Q: The target is the plasmid maintenance system antidote protein from Clostridiaceae, and the binder is a 94-residue minibinder.
Target sequence: MLKLDIFKLRLSQARACLSVEELATKAEIARISLSRILNGESNATPKTIGKLAKALDVDVTELLKDEE
Starting binder sequence: SKLSERKRRELYRIVARHKDYVREYLREHPENEDLRELFFAFDDMEDMLEEGEADEEEFEDVLDEVQELHEELRAEGLADDVSVEELFRVFRSN

In silico complex, binder last:
């Protein structure tokens, strides 16, 4: 299972200068879905992780938790 | 808690059908933000149901948002033939 790193996601969001609503719209996911992910209440699916990476113009691996 | 396999499959069929309905409305009203958000919500629900890891609370939160968006769209005179009631009936069934 791909595991999204919420801190890395928020860092990329900040670098892109996007609000939560702007990021959700650009990534084509519902705002409530993104809010739950950012608050640690939901896990993102691989498709959603891919959408976020595309919207933020970063490689998917920049959003994933490091291997342990 | 997770949705049962039977409920998940039934919800998937309903969600997929209604996503198609909303897509048609959005095509006719591409500037409408509520329709766009509604489409994203159905797409997210479809994705959750396909992955087989549909958390009940997560799905319910998205479904509640769908209900709110639908009420707003109906007040705008749109999306009258999108029925959220069927989704709630299936979701809340035992």
């Amino acid at each position: 299972m791909l595991k999204l790193d919420i801190f890395k996601l928020r860092l990329s969001q900040a670098r892109a200068c996007l609000s939560v609503e702007e990021l959700a719209t650009k990534a084509e996911i519902a705002r409530i879905s993104l809010s739950r992910i950012l608050n640690g209440e939901s896990n993102a699916t691989p498709k959603t992780i891919g959408k976020l990476a595309k919207a933020l113009d970063v490689d998917v691996t920049e959003l994933l938790k490091d291997e342990e | 808690s997770k949705l049962s396999e039977r409920k998940r499959r039934e919800l998937y069929r309903i969600v997929a059908r209604h996503k198609d309905y909303v897509r048609e409305y959005l095509r006719e009203h591409p500037e409408n933000e509520d329709l766009r958000e509604l489409f994203f919500a159905f797409d997210d629900m479809e994705d959750m149901l396909e992955e087989g890891e549909a958390d009940e609370e997560e799905f319910e939160d998205v479904l509640d948002e769908v209900q709110e968006l639908h009420e707003e769209l109906r007040a705008e005179g749109l999306a009258d033939d999108v029925s959220v009631e069927e989704l709630f009936r299936v979701f809340r069934s035992n």
Every structure and every effect on binding discussed here is computed, scored at the interface by a structure prediction model, and none has been measured. The first candidate carries two mutations in the binder's third helix, D61A and V62H. What do the old residues do, and what happens?

A: In the starting design, Asp61 lies against the target's Arg36 and forms a salt bridge with it. Val62, next to it, only grazes the target's Ile32 and Ser33. Replacing both brings a large predicted gain, so D61A and V62H are carried into the working design. Ala61 still touches Arg36, but without a charge. His62 now rests on Ile32 and Ser33 and hydrogen-bonds to Ser33. The binder's Glu58 also takes up a salt bridge with Arg36 and a hydrogen bond to Ser42. A likely reason is that the polar, aromatic histidine suits a site with both a greasy and a polar neighbor, while Glu58 makes up for the lost charge. The two mutations were made together, so neither can be credited alone.

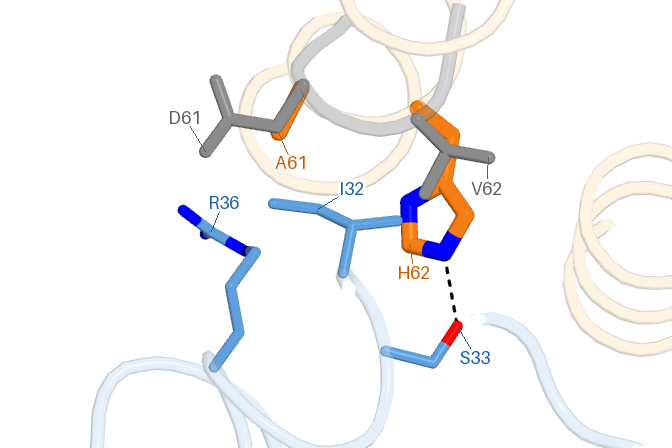
Close-up of D61A and V62H, with the old side chains in gray, the new ones in orange, and the target's Ile32, Ser33 and Arg36 in blue. Only one of the repeated predictions is pictured each time, with dashes for its possible hydrogen bonds; a bond that most other predictions lack is treated as absent in the text.

Q: The next candidate is E58K, at that same Glu58 on the third helix. What does it change?

A: Glu58 now sits against the target's Arg36, paired with it by charge, and hydrogen-bonds to the target's Ser42. Lysine swaps the negative charge for a positive one. The result is a large predicted loss, and the working design keeps Glu58. The model no longer finds a dependable placement for the binder, so there are no new contacts to read. The probable cause is repulsion: Lys58 would bring a positive charge to a spot beside the positive Arg36.

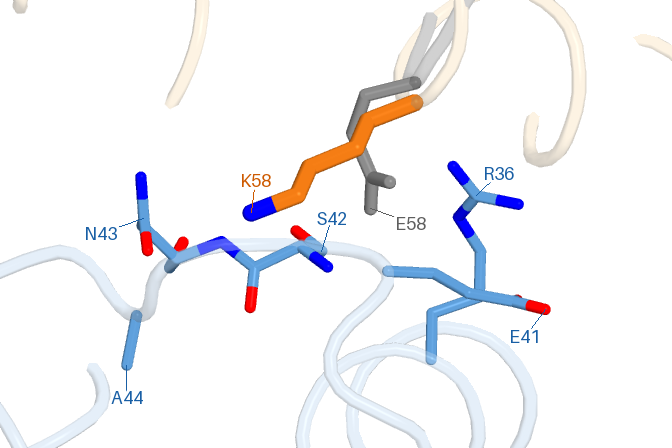
Close-up of E58K laid onto the earlier design's pose, with the target's Arg36, Glu41, Ser42, Asn43 and Ala44.

Q: Now the second helix, with F40Y. What is Phe40 touching?

A: Phe40 lies across the target's Glu28, Ile29 and Ala30. Tyrosine keeps the aromatic ring and adds a hydroxyl group. The prediction shows essentially no change, so phenylalanine stays. Tyr40 covers the same three target residues, and the shared ring probably explains why the two score alike. The hydroxyl forms no hydrogen bond in the model.

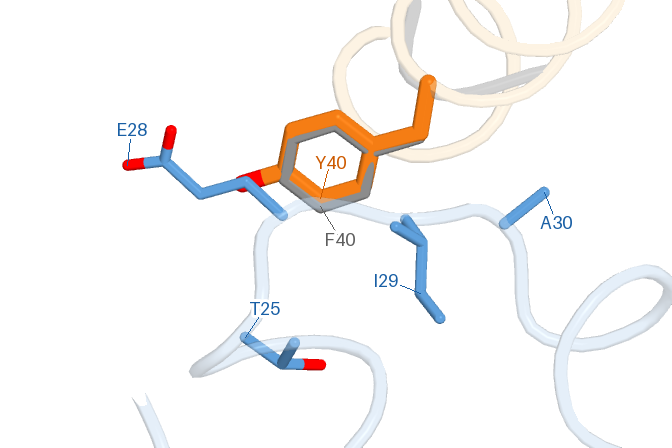
Close-up of F40Y, with the target's Thr25, Glu28, Ile29 and Ala30.

Q: The next candidate is E37Q, one turn earlier on the same helix. What is at stake there?

A: Glu37 touches the target's Ala30 and Arg31, and its side chain hydrogen-bonds to the backbone of Arg31. Glutamine is nearly the same size but has no charge. This gives a predicted loss, and Glu37 is kept. Gln37 still makes the hydrogen bond and still meets Arg31, but its contact with Ala30 is gone. The missing negative charge beside a positive arginine is a reasonable explanation.

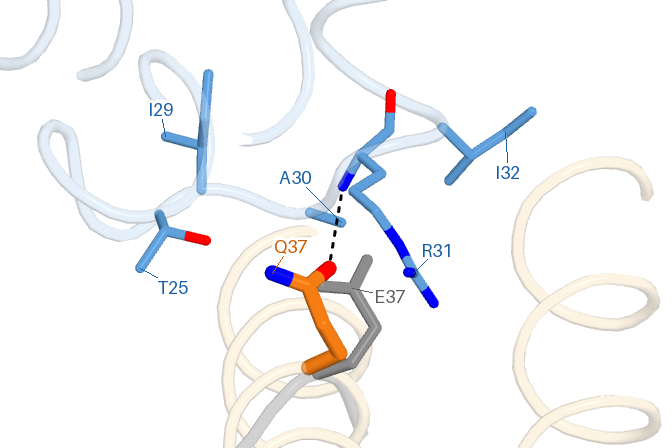
Close-up of E37Q, with the target's Thr25, Ile29, Ala30, Arg31 and Ile32.

Q: Back to position 58, this time with E58D. What does the shorter acid do?

A: Glu58 has the roles described before: contact and a salt bridge with the target's Arg36, and a hydrogen bond to Ser42. Aspartate keeps the charge on a side chain one carbon shorter. The outcome is a predicted gain, and E58D joins the working design. Asp58 holds both the salt bridge and the hydrogen bond, though it has less contact with Arg36, and His62 loses its contact with Ser33. On paper that is slightly less interface, so the contacts don't explain the improvement.

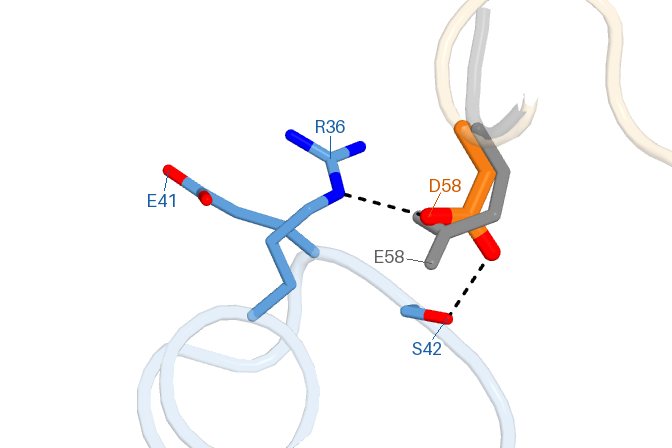
Close-up of E58D, with the target's Arg36, Glu41 and Ser42.

Q: The next candidate pairs E37Y with D43Q, both on the second helix. What do those two acids hold?

A: Glu37 meets the target's Ala30 and Arg31 and hydrogen-bonds to the backbone of Arg31. Asp43 forms salt bridges with the target's Lys47 and Lys51. Changing both causes a large predicted loss, and both acids stay. The model offers no trustworthy arrangement of the complex, so the new side chains can't be assigned contacts. Both mutations remove a negative charge that faces positive target residues, which probably contributes, but the pair doesn't show how much each one costs.

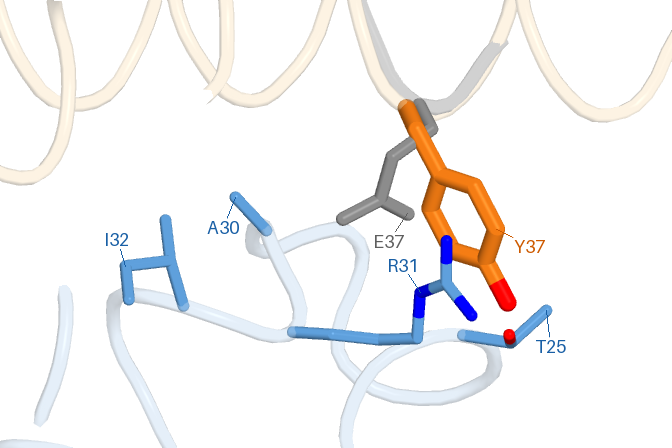
Close-up of E37Y laid onto the earlier design's pose, with the target's Thr25, Ala30, Arg31 and Ile32.

Q: What about D43L together with D44E?

A: Asp43 bridges to Lys47 and Lys51 of the target. Its neighbor Asp44 touches the target's Ile29 and hydrogen-bonds both to the backbone of Ala30 and to Ser33. The pair gives another large predicted loss, and the working design is unchanged. Again the binder has no reliable predicted placement. Leucine can't pair with the two lysines, which is a plausible part of the problem. Glutamate keeps the charge at 44 but is longer, and whether it does harm can't be separated out here.

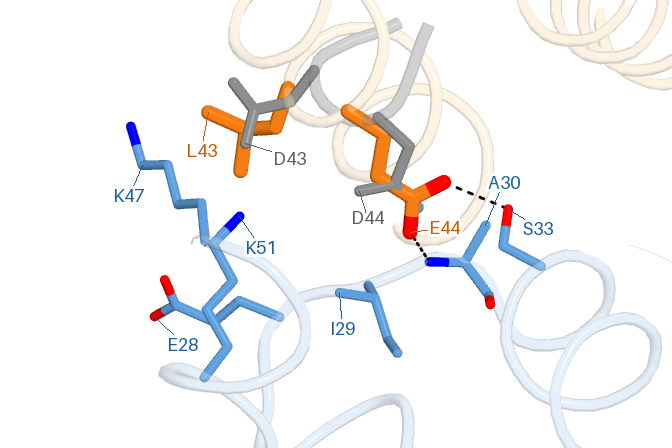
Close-up of D43L and D44E, with the target's Glu28, Ile29, Ala30, Ser33, Lys47 and Lys51.

Q: F40Y comes up again, now with Asp58 in the working design. Does the new background matter?

A: Phe40 still covers the target's Glu28, Ile29 and Ala30. As before, there is no real predicted change, and phenylalanine stays. Tyr40 meets the same three residues. The swap looks neutral in both backgrounds, as expected if the ring does most of the work.

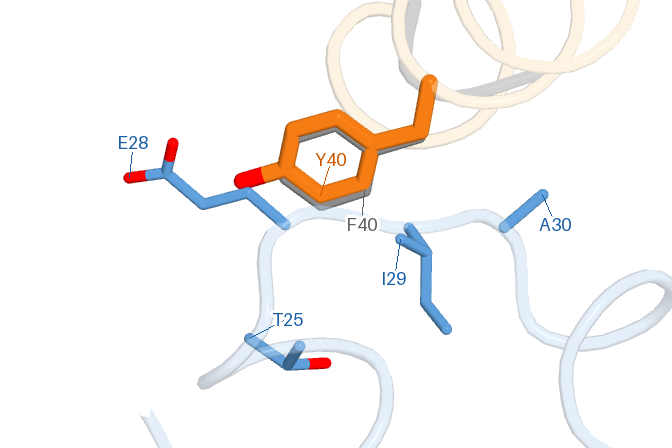
Close-up of F40Y in the design carrying Asp58, with the target's Thr25, Glu28, Ile29 and Ala30.

Q: The next candidate has four mutations: F40Y and A41V on the second helix, and G52R and E53M in the loop after it. What do the old residues contribute?

A: Phe40 has the contacts just described, and Ala41 only brushes the target's Ala30. Gly52 and Glu53 have no steady contact with the target. Together the four bring a predicted gain, and all are carried forward. Tyr40 keeps the old contacts, Val41 now rests on Ala30, and Met53 reaches the target's Asn43 and Thr45. Arg52 still touches nothing steadily, and Glu37 gives up its contact with Ala30. The added nonpolar surface of Val41 and Met53 may account for the gain, but this candidate doesn't show which mutation matters.

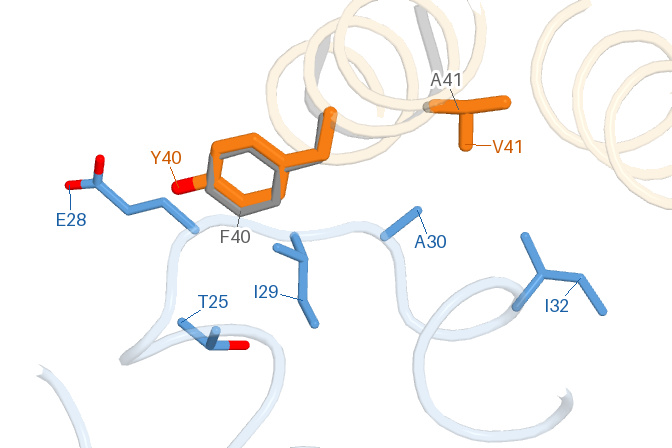
Close-up of F40Y and A41V, with the target's Thr25, Glu28, Ile29, Ala30 and Ile32.

Q: Next is D58N, which removes the charge at position 58. What follows?

A: Asp58 touches the target's Arg36, forms a salt bridge with it, and hydrogen-bonds to Ser42. With asparagine the prediction is level with the working design, so Asp58 stays. Asn58 hydrogen-bonds to Arg36 and lies against both Arg36 and Ser42. Polar contact seems to stand in for the lost charge.

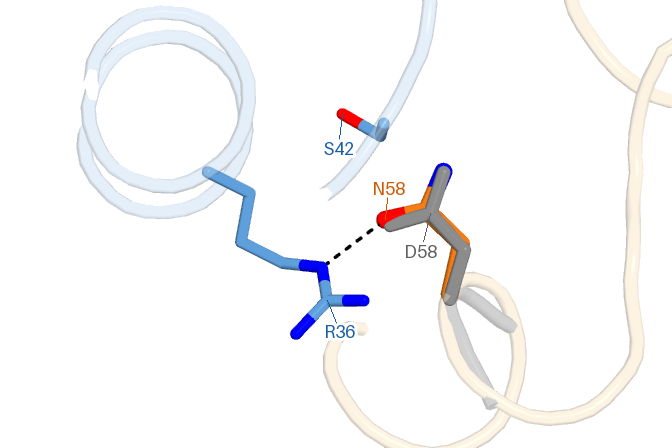
Close-up of D58N, with the target's Arg36 and Ser42.

Q: And D58G, which removes the side chain altogether?

A: The same salt bridge and hydrogen bond are at stake. Even so, the candidate scores about the same, and Asp58 is retained. Gly58 merely skims Arg36. Losing those contacts at no predicted cost suggests that they add little in this background, though the contacts don't show what makes up for them.

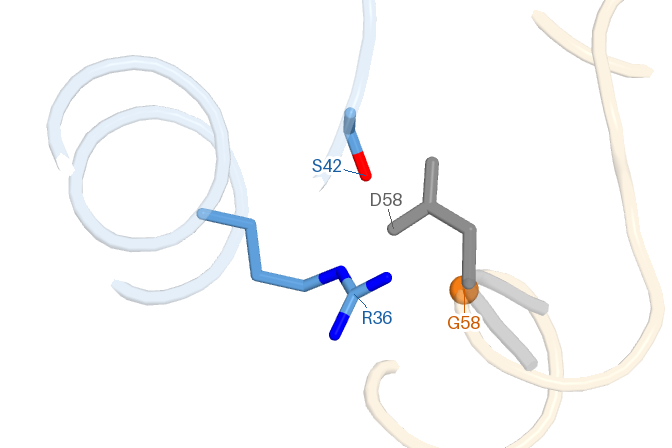
Close-up of D58G, with the target's Arg36 and Ser42.

Q: Positions 43 and 44 return as D43S with D44P. What happens to that corner?

A: Asp43 holds Lys47 and Lys51 through salt bridges, while Asp44 touches Ile29 and hydrogen-bonds to Ser33 and the backbone of Ala30. The pair produces a large predicted loss, and both aspartates remain. No convincing placement of the binder emerges. Serine carries no charge for the lysines, and proline fits poorly inside a helix, so either or both could be responsible.

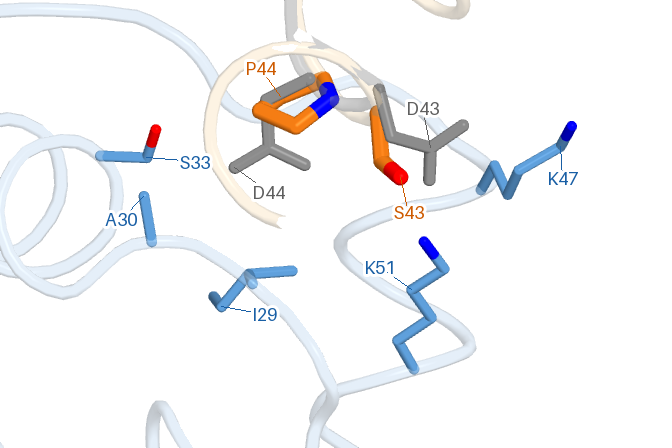
Close-up of D43S and D44P, with the target's Ile29, Ala30, Ser33, Lys47 and Lys51.

Q: V41A reverses one of the four mutations adopted together. Does valine earn its place?

A: Val41 rests on the target's Ala30. Going back to alanine makes no meaningful predicted difference, and valine stays in the working design. Ala41 only skims Ala30, but Glu37 regains its own contact there, which may offset the loss. Valine alone therefore doesn't appear to explain the earlier gain.

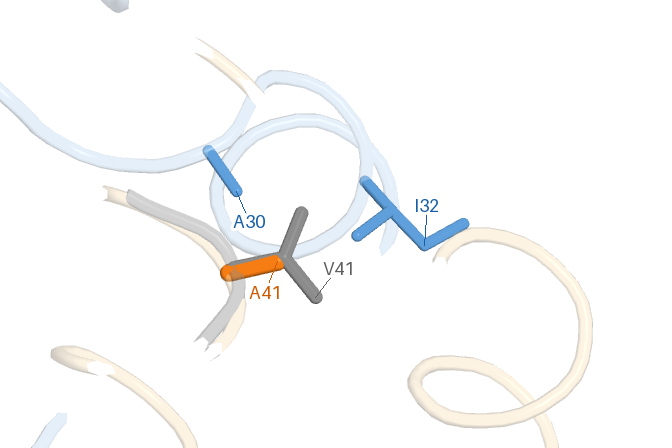
Close-up of V41A, with the target's Ala30 and Ile32.

Q: The next candidate combines D44T with A61E. What do they replace?

A: Asp44 has its contact with Ile29 and its hydrogen bonds to Ser33 and the backbone of Ala30. Ala61 lies against Arg36. The two together give a predicted loss, and neither is kept. Thr44 makes only slight contact with Ala30 and Ser33, with no hydrogen bonds. Glu61 still touches Arg36 but forms no salt bridge, and Glu37 regains contact with Ala30. The lost hydrogen bonds at 44 are a likely factor, though the share of A61E is unknown.

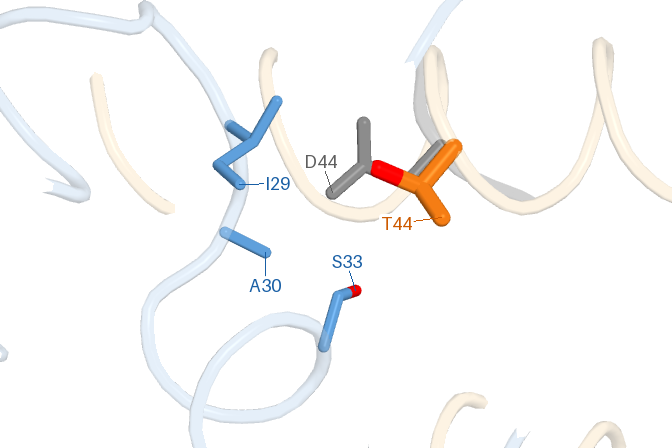
Close-up of D44T, with the target's Ile29, Ala30 and Ser33.

Q: Position 40 gets a very different residue in Y40R. Does the ring matter after all?

A: Tyr40 covers the target's Glu28, Ile29 and Ala30. Arginine is long and positively charged, with no aromatic ring. The prediction is again about even, and tyrosine stays. Arg40 meets the same three residues, and Asp58 gains contact with Ser42. A long side chain can evidently cover this patch without a ring, so aromaticity looks optional here.

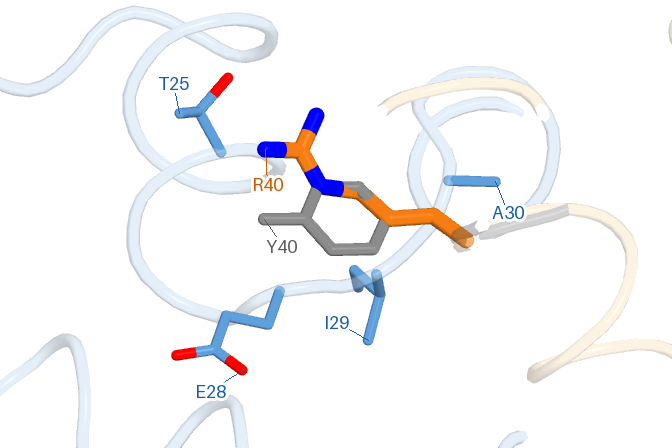
Close-up of Y40R, with the target's Thr25, Glu28, Ile29 and Ala30.

Q: Then E51P, near the end of the second helix, together with E65R on the third. What do those glutamates touch?

A: Glu51 lies against the target's Thr45, and Glu65 against the target's Ile32. The pair brings a large predicted loss, and both glutamates stay. Pro51 has no steady contact with the target, and Met53 loses Asn43. Arg65 still meets Ile32 but sits close to the target's Arg31, which has the same charge. Contacts gained by Glu37, Asp58 and His62 don't rescue the candidate. Repulsion at Arg31 and a proline in a helix are both plausible causes, and the pair can't tell them apart.

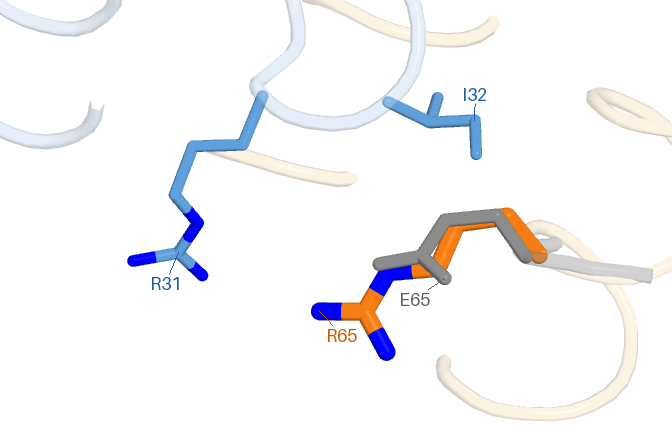
Close-up of E65R, with the target's Arg31 and Ile32.

Q: Which design comes out best overall?

A: The working design as it stands after E51P and E65R are set aside. It differs from the start by F40Y, A41V, G52R, E53M, E58D, D61A and V62H, and its predicted gain over the start is large.
Final binder sequence: SKLSERKRRELYRIVARHKDYVREYLREHPENEDLRELFYVFDDMEDMLEERMADEEDFEAHLDEVQELHEELRAEGLADDVSVEELFRVFRSN

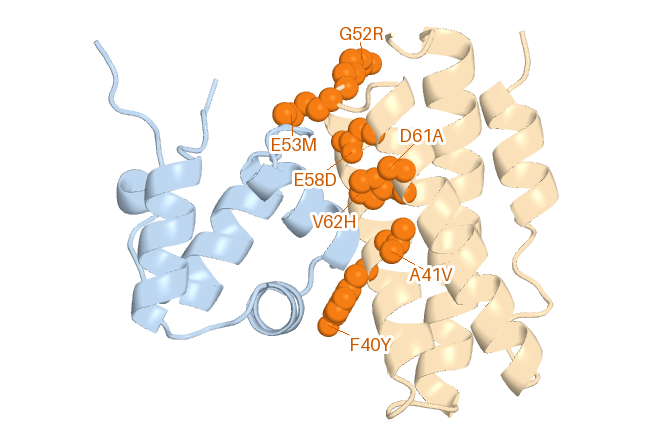
The whole final complex, with the target in pale blue, the binder in pale orange, and the side chains that differ from the start as orange spheres.

Q: What does this target want from a binder, then?

A: The predictions favor an acidic second helix facing the target's positive residues. At 37, keep glutamate: it hydrogen-bonds to the backbone of Arg31 and pairs with its charge, and glutamine alone is predicted to be worse. At 43, aspartate bridges Lys47 and Lys51. At 44, aspartate hydrogen-bonds to Ser33 and the backbone of Ala30. Every candidate that changes 43 or 44 is predicted to lose, but always with a second mutation, so the cost of each is not isolated. Asp47, which touches Thr45 and Lys47 and hydrogen-bonds to Thr45, was never varied.

Position 40 needs a side chain large enough to cover Glu28, Ile29 and Ala30; phenylalanine, tyrosine and arginine all serve. Position 41 accepts alanine or valine. In the loop, Met53 adds contact with Asn43 and Thr45 and may help, but it was only tested in a group.

On the third helix, histidine at 62 with alanine at 61 is favored as a pair, giving contact with Ile32 and a hydrogen bond to Ser33. Position 58, near Arg36, tolerates aspartate, asparagine or glycine in the later design, while lysine was predicted to be very poor in an earlier one.

What to avoid, then, is positive charge beside Arg36 and, less certainly, beside Arg31; loss of the acids at 37, 43 and 44; and, also less certainly, proline within the second helix.